A binder at this site has to cover a surface of beta strands and loops where small hydrophobic side chains lie among serines, asparagines, lysines and polar backbone groups. The chemical problem is to bury the nonpolar parts without leaving the polar ones short of partners. The target is a cadherin-like beta sandwich domain-containing protein from Eubacteriales, and the binder is a helical minibinder of 80 residues. All structures and binding effects here are computed predictions, not measurements.

Target sequence: MCWYGGKLISGSQLTGLAIGALALNPSFNPDVLSYTAETSNKSNVIKATTDDDVSVDVTLTNANHSNTPVTNGAAVTWSAGENVLTFTVKAENAAVTTYTVTVNKS

Starting design: MSPTERAEFEANLEQRLFGLQITKEAALGGSDAALEELEDDLRQTEEEAAQEGDPNSVDAILVREMRRVLRIIRRRRAAA

The predicted pose of the binder on its target:
Amino acid sequence: MCWYGGKLISGSQLTGLAIGALALNPSFNPDVLSYTAETSNKSNVIKATTDDDVSVDVTLTNANHSNTPVTNGAAVTWSAGENVLTFTVKAENAAVTTYTVTVNKS
Amino acid sequence: MSPTERAEFEANLEQRLFGLQITKEAALGGSDAALEELEDDLRQTEEEAAQEGDPNSVDAILVREMRRVLRIIRRRRAAA
């Protein structure tokens, strides 16, 4: 089957995802929407990437924050225990996909 | 190494190298938090690589790359 006539189809998927250099479980795959990571770090730089006409918003929920916006590409300071990052990915065609990363800080 | 194990090795390494590059860029841009993060990541990754004892593991590769990146960052900051 041809790849849609050679034109990339914009979708509501991440093309890259990083919580610093932490291992994600499972390893990043655009089709996988839920991840965990473990750290003893105070903070990590977070980054999500998309195609040009796709946007992403990031929020943090932990013991000290509720659905609090965070800047994509900035460091996030972890609270002890569970920290949930939610990446809301919106394509130009209004499709929305939500990725979550649960960072467990020891 | 089976084909599945190779695919997981490569995905793990690629994702973590991407994260290292992002952290490097933040630290070169002046983020003290990113520099501290990288120093902490290196220490913990060295401990994991030492326990594994495999110079070709993802952790061993990352240790060497993190050390190289830290040298770059520290030279840039010393020159400023």
């Amino acid at each position: 089957m041809c790849w849609y006539g050679g034109k990339l189809i914009s979708g509501s998927q991440l093309t890259g995802l990083a919580i610093g250099a932490l291992a994600l479980n499972p390893s990043f795959n655009p089709d996988v929407l839920s991840y965990t990571a473990e750290t003893s770090n105070k903070s990590n730089v977070i980054k999500a990437t998309t195609d040009d006409d796709v946007s992403v918003d990031v929020t943090l929920t932990n013991a000290n924050h509720s659905n609090t916006p965070v800047t994509n590409g900035a460091a996030v300071t972890w609270s002890a225990g569970e920290n949930v990052l939610t990446f809301t990915v919106k394509a130009e065609n209004a499709a929305v996909t939500t990725y979550t990363v649960t960072v467990n800080k020891s | 190494m089976s084909p599945t194990e190779r695919a997981e090795f490569e995905a793990n390494l690629e994702q973590r190298l991407f994260g290292l590059q992002i952290t490097k860029e933040a630290a070169l841009g002046g983020s003290d938090a990113a520099l501290e993060e990288l120093e902490d990541d290196l220490r913990q990754t060295e401990e994991e690589a030492a326990q594994e004892g495999d110079p070709n593991s993802v952790d061993a590769i990352l240790v060497r790359e993190m050390r190289r990146v830290l040298r770059i960052i520290r030279r840039r900051r010393a020159a400023a």

The first variant makes the replacement G19T in binder helix 1, where glycine only grazes target A18, G20 and A21. It ranks lower than the start, which remains the running best. Threonine rests against target G20 and A21, and binder A26 reaches target V45, but binder Q15 and R16 lose their hydrogen bonds to the target backbone. The added side chain probably nudges the helix out of place.

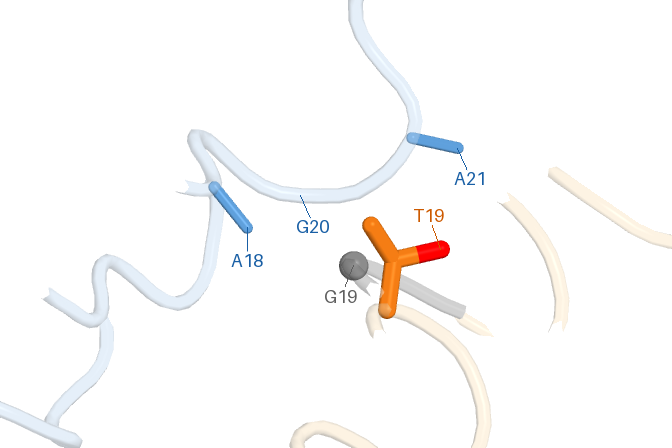
G19T beside target A18, G20 and A21, with the old residue in gray, the new one in orange and target residues in blue. The close-ups each come from a single predicted structure, whose polar contacts are dashed; the description keeps to bonds found in a majority of the models.

A11Q and Q15H come together in helix 1. Binder A11 skims target S27, while binder Q15 hydrogen-bonds to the backbone of target L22 and lies against L24. This variant is expected to be a much weaker binder. H15 now leans on target F28, which Q11 just reaches, and helix 2 gains contacts with target N41 and E38. Losing the glutamine's hydrogen bond may matter, but the two replacements cannot be judged separately.

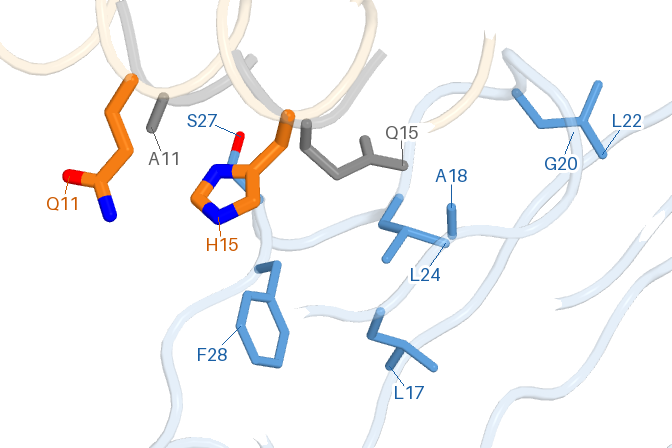
A11Q and Q15H with target L22, L24, S27 and F28.

G19W puts the largest side chain where the binder's glycine faces target A18, G20 and A21. The variant ranks far lower. No reliable bound arrangement is predicted, plausibly because an indole ring cannot fit between helix and target.

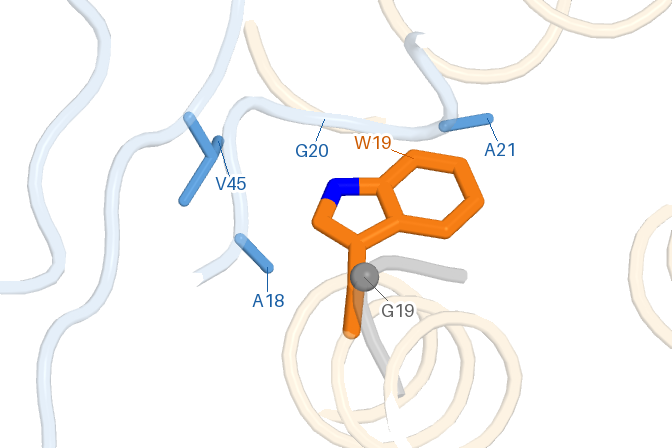
G19W near target A18, G20, A21 and V45.

Q15L exchanges the binder glutamine that contacts target L24 and the L22 backbone for a hydrocarbon of similar size. A much weaker binder is expected. The model cannot place it on the target with confidence; a likely cause is that leucine has no way to hydrogen-bond to the backbone.

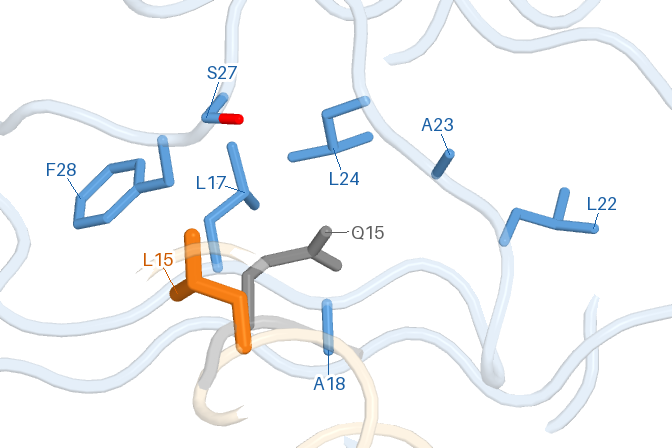
Q15L among target L17, L22, L24 and F28.

In binder helix 2, Q44N shortens a side chain that hydrogen-bonds to target loop residue S40. This variant ranks higher and becomes the running best. Asparagine makes the same bond, so the contacts do not explain the gain, though a shorter side chain may give up less freedom on binding.

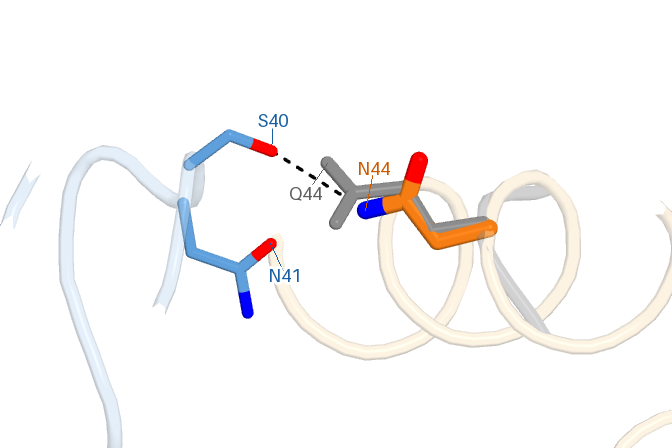
Q44N beside target S40 and N41.

With Q44N carried forward, F18N replaces the helix 1 ring that spreads over target strand residues G16, L17, A18, K47 and T49. The result ranks lower than the running best. Asparagine keeps only a faint contact with target A18 and is presumably too small and polar to cover this patch.

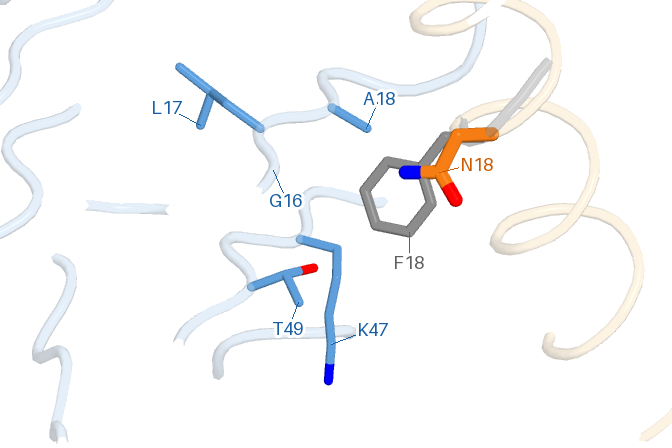
F18N over target G16, L17, A18, K47 and T49.

G19I introduces a branched hydrophobic side chain at the binder glycine next to target A18, G20 and A21. It ranks far lower, and its position on the target is uncertain. Crowding probably outweighs anything that extra nonpolar surface could offer.

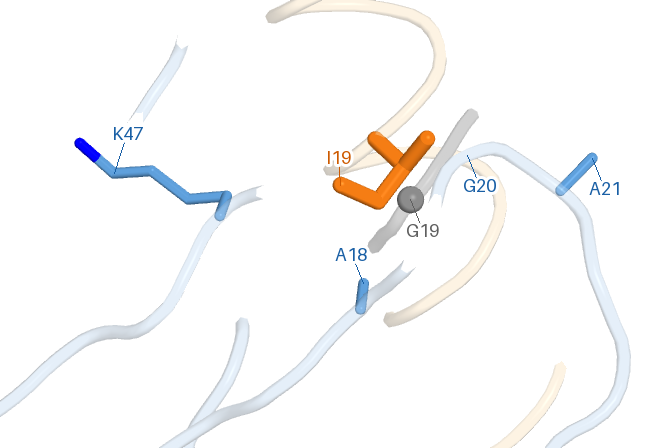
G19I near target A18, G20, A21 and K47.

Q15I removes the binder amide that bonds to the target L22 backbone beside L24. This variant is expected to be a weaker binder. Isoleucine settles against target L17 and F28, while binder F18 loses its contact with L17. The new nonpolar contacts apparently do not repay the missing hydrogen bond.

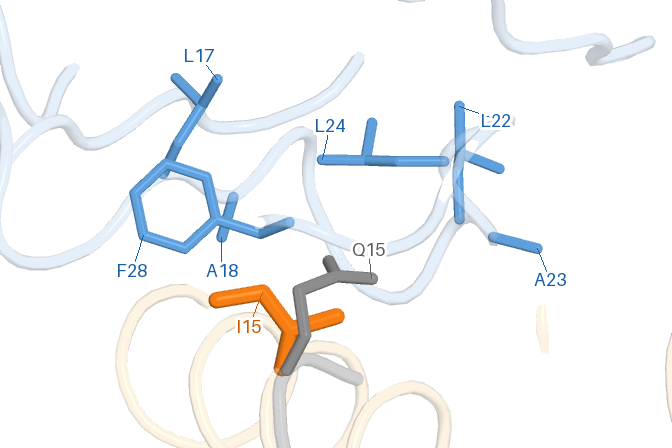
Q15I with target L17, L22, L24 and F28.

I22L moves the branch point of a helix 1 side chain that lies against target K47. The variant ranks lower. Leucine still meets K47, so the contacts leave the drop unexplained; its shape may simply fit less well.

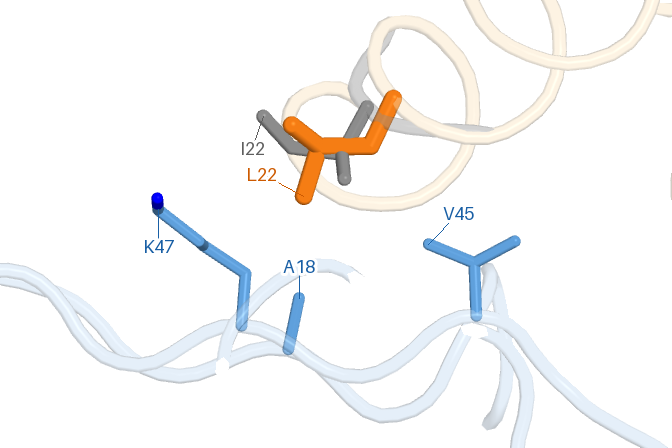
I22L beside target A18, V45 and K47.

I22V and E37A together trim both of these binder helices. I22 touches target K47, and E37 rests on target N44, hydrogen-bonding to it and to the V45 backbone. The pair ranks higher, and both replacements join the running best. Valine keeps the K47 contact, alanine only brushes target N41, S43 and N44, and binder A26 now meets target V45. Smaller side chains may let the helices seat better, and the glutamate's bonds may not have repaid the cost of shedding water, but neither replacement can be credited alone.

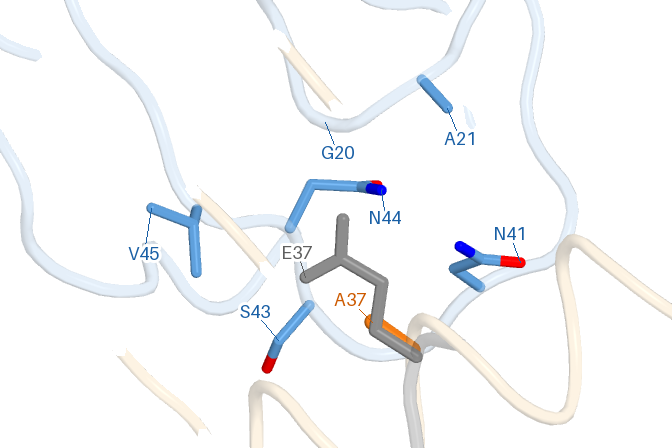
E37A with target N41, S43, N44 and V45.

A37S adds a hydroxyl to that binder alanine, at the fringe of target N41, S43 and N44. The rank is essentially unchanged, and alanine stays. Serine makes the same light contacts and seems to find no hydrogen-bond partner on the target.

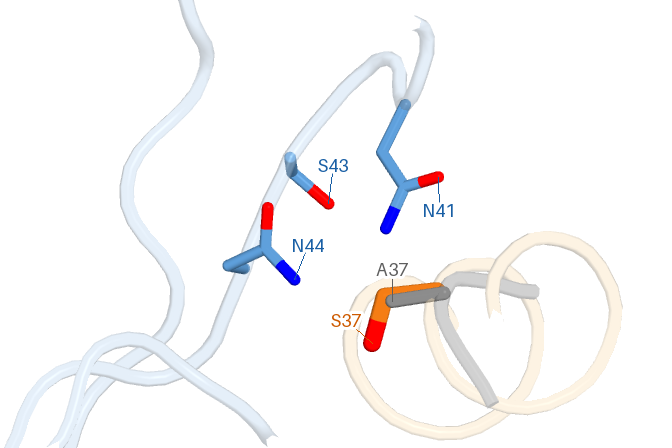
A37S facing target N41, S43 and N44.

F18M substitutes a flexible thioether for the binder ring covering target G16, L17, A18, K47 and T49. It ranks about level with the running best, which keeps phenylalanine. Methionine reaches all of these but T49, and binder A26 parts from target V45. Set beside F18N, this suggests that the patch needs hydrophobic bulk more than aromaticity.

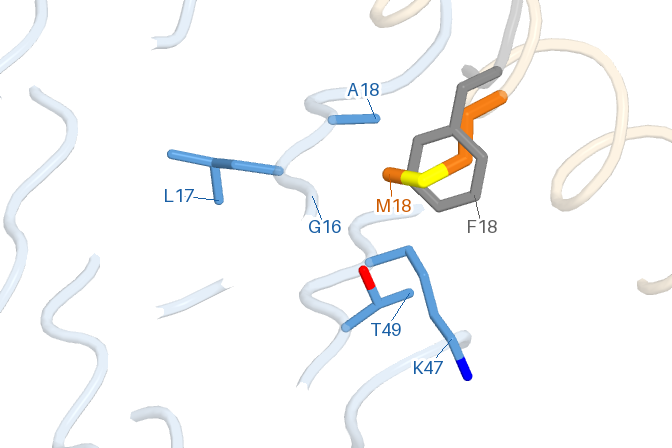
F18M over target G16, L17, A18, K47 and T49.

D40H changes a helix 2 aspartate that lightly contacts target N41 and K42. Predicted binding is about the same, so aspartate is retained. Histidine hydrogen-bonds to target S40 and sits against S40 and N41, while binder A26 loses target V45. The gain and the loss may cancel.

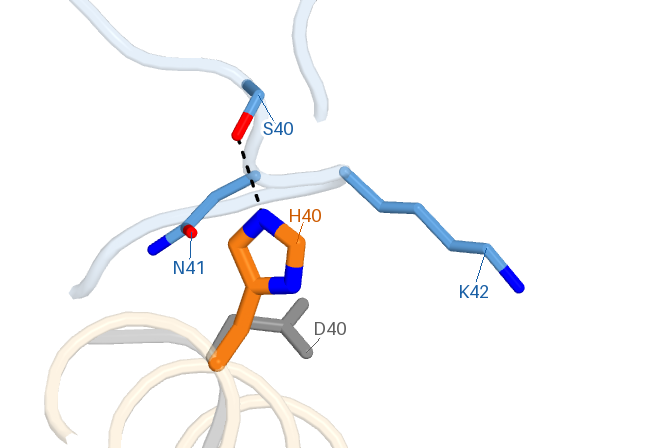
D40H beside target S40, N41 and K42.

Q15S and A37R shorten one binder side chain and lengthen another. Q15 bonds to the target L22 backbone and touches L24 and F28, while A37 skims target N41, S43 and N44. The variant is expected to be a far weaker binder. No trustworthy pose emerges. Serine may fall short of the backbone, arginine may crowd the interface, or both.

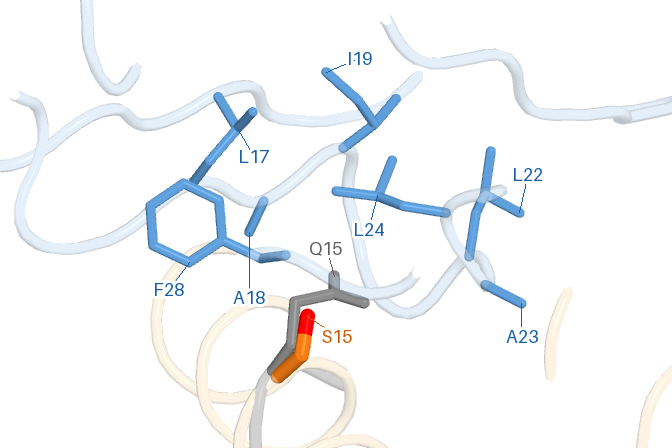
Q15S, with the variant laid onto the earlier design's pose, near target L17, L22, L24 and F28.

G19L places leucine, which branches farther from the backbone than isoleucine, at the binder glycine opposite target A18, G20 and A21. It ranks far lower and has no dependable placement. Threonine, tryptophan, isoleucine and leucine all lose here, which points to a lack of room whatever the shape.

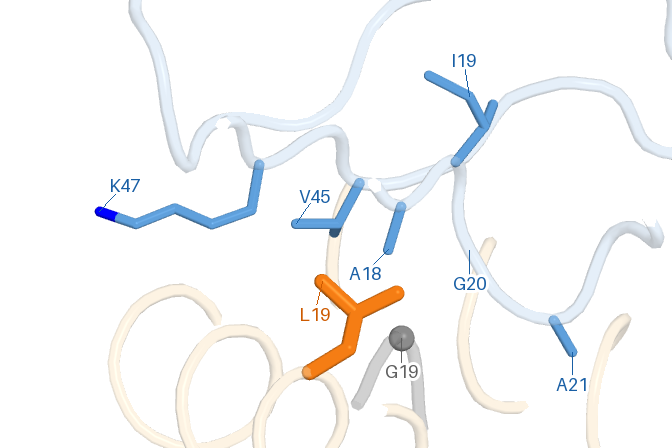
G19L near target A18, G20, A21, V45 and K47.

D41S replaces a helix 2 aspartate that hydrogen-bonds to target N41. A stronger binder is expected, and the variant becomes the running best. Serine hardly reaches N41, but contacts shift elsewhere. Binder Q15 trades its bond to target L22 for bonds to the backbone of target L17 and F28, binder D40 bonds to the target K42 backbone, and binder F18 leaves target K47 and T49. The smaller, neutral residue may allow a pose with better backbone hydrogen bonding.

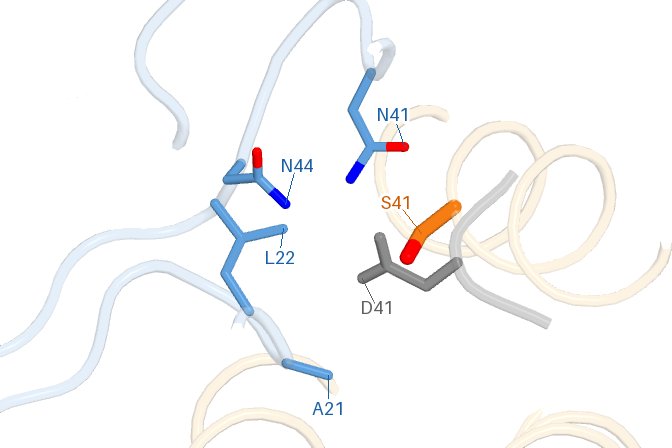
D41S with target A21, L22, N41 and N44.

This variant is the best overall. It carries I22V, E37A, D41S and Q44N, ranks far higher than the start, and has a confidently predicted interface.

Final design: MSPTERAEFEANLEQRLFGLQVTKEAALGGSDAALEALEDSLRNTEEEAAQEGDPNSVDAILVREMRRVLRIIRRRRAAA

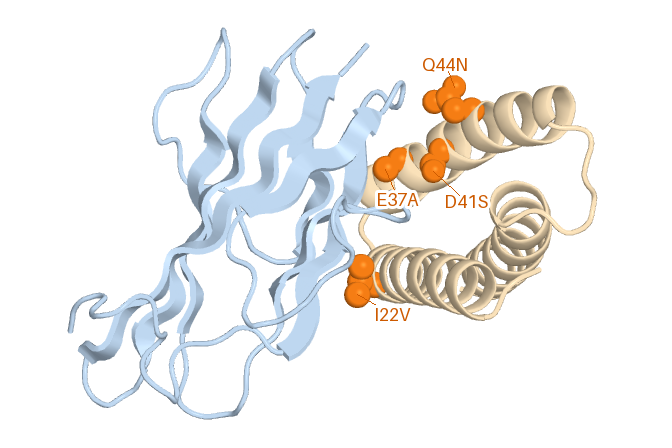
The final complex, with the target in pale blue, the binder in pale orange and side chains that differ from the start as orange spheres.

The predictions favor a binder whose helix 1 lies close to the target and hydrogen-bonds to its backbone. Binder position 15 prefers glutamine, whose amide can both donate and accept such bonds. Position 18 needs a large hydrophobic side chain, phenylalanine or methionine, over target G16 to A18, and position 19 does best as glycine. Position 22 suits beta-branched valine or isoleucine against target K47. Binder R16 bonds to the target A21 backbone, binder T23 and A26 cover target V45, and L62 in helix 3 touches target A21, although no variant tests these positions.

On helix 2, the predictions favor short, neutral side chains facing target S40 to N44: alanine or serine at binder position 37, serine at 41, and asparagine at 44, which ends up bonded to target N41. Position 40 accepts aspartate or histidine. They disfavor bulk at 19, hydrophobic substitutes at 15, a small polar residue at 18 and leucine at 22.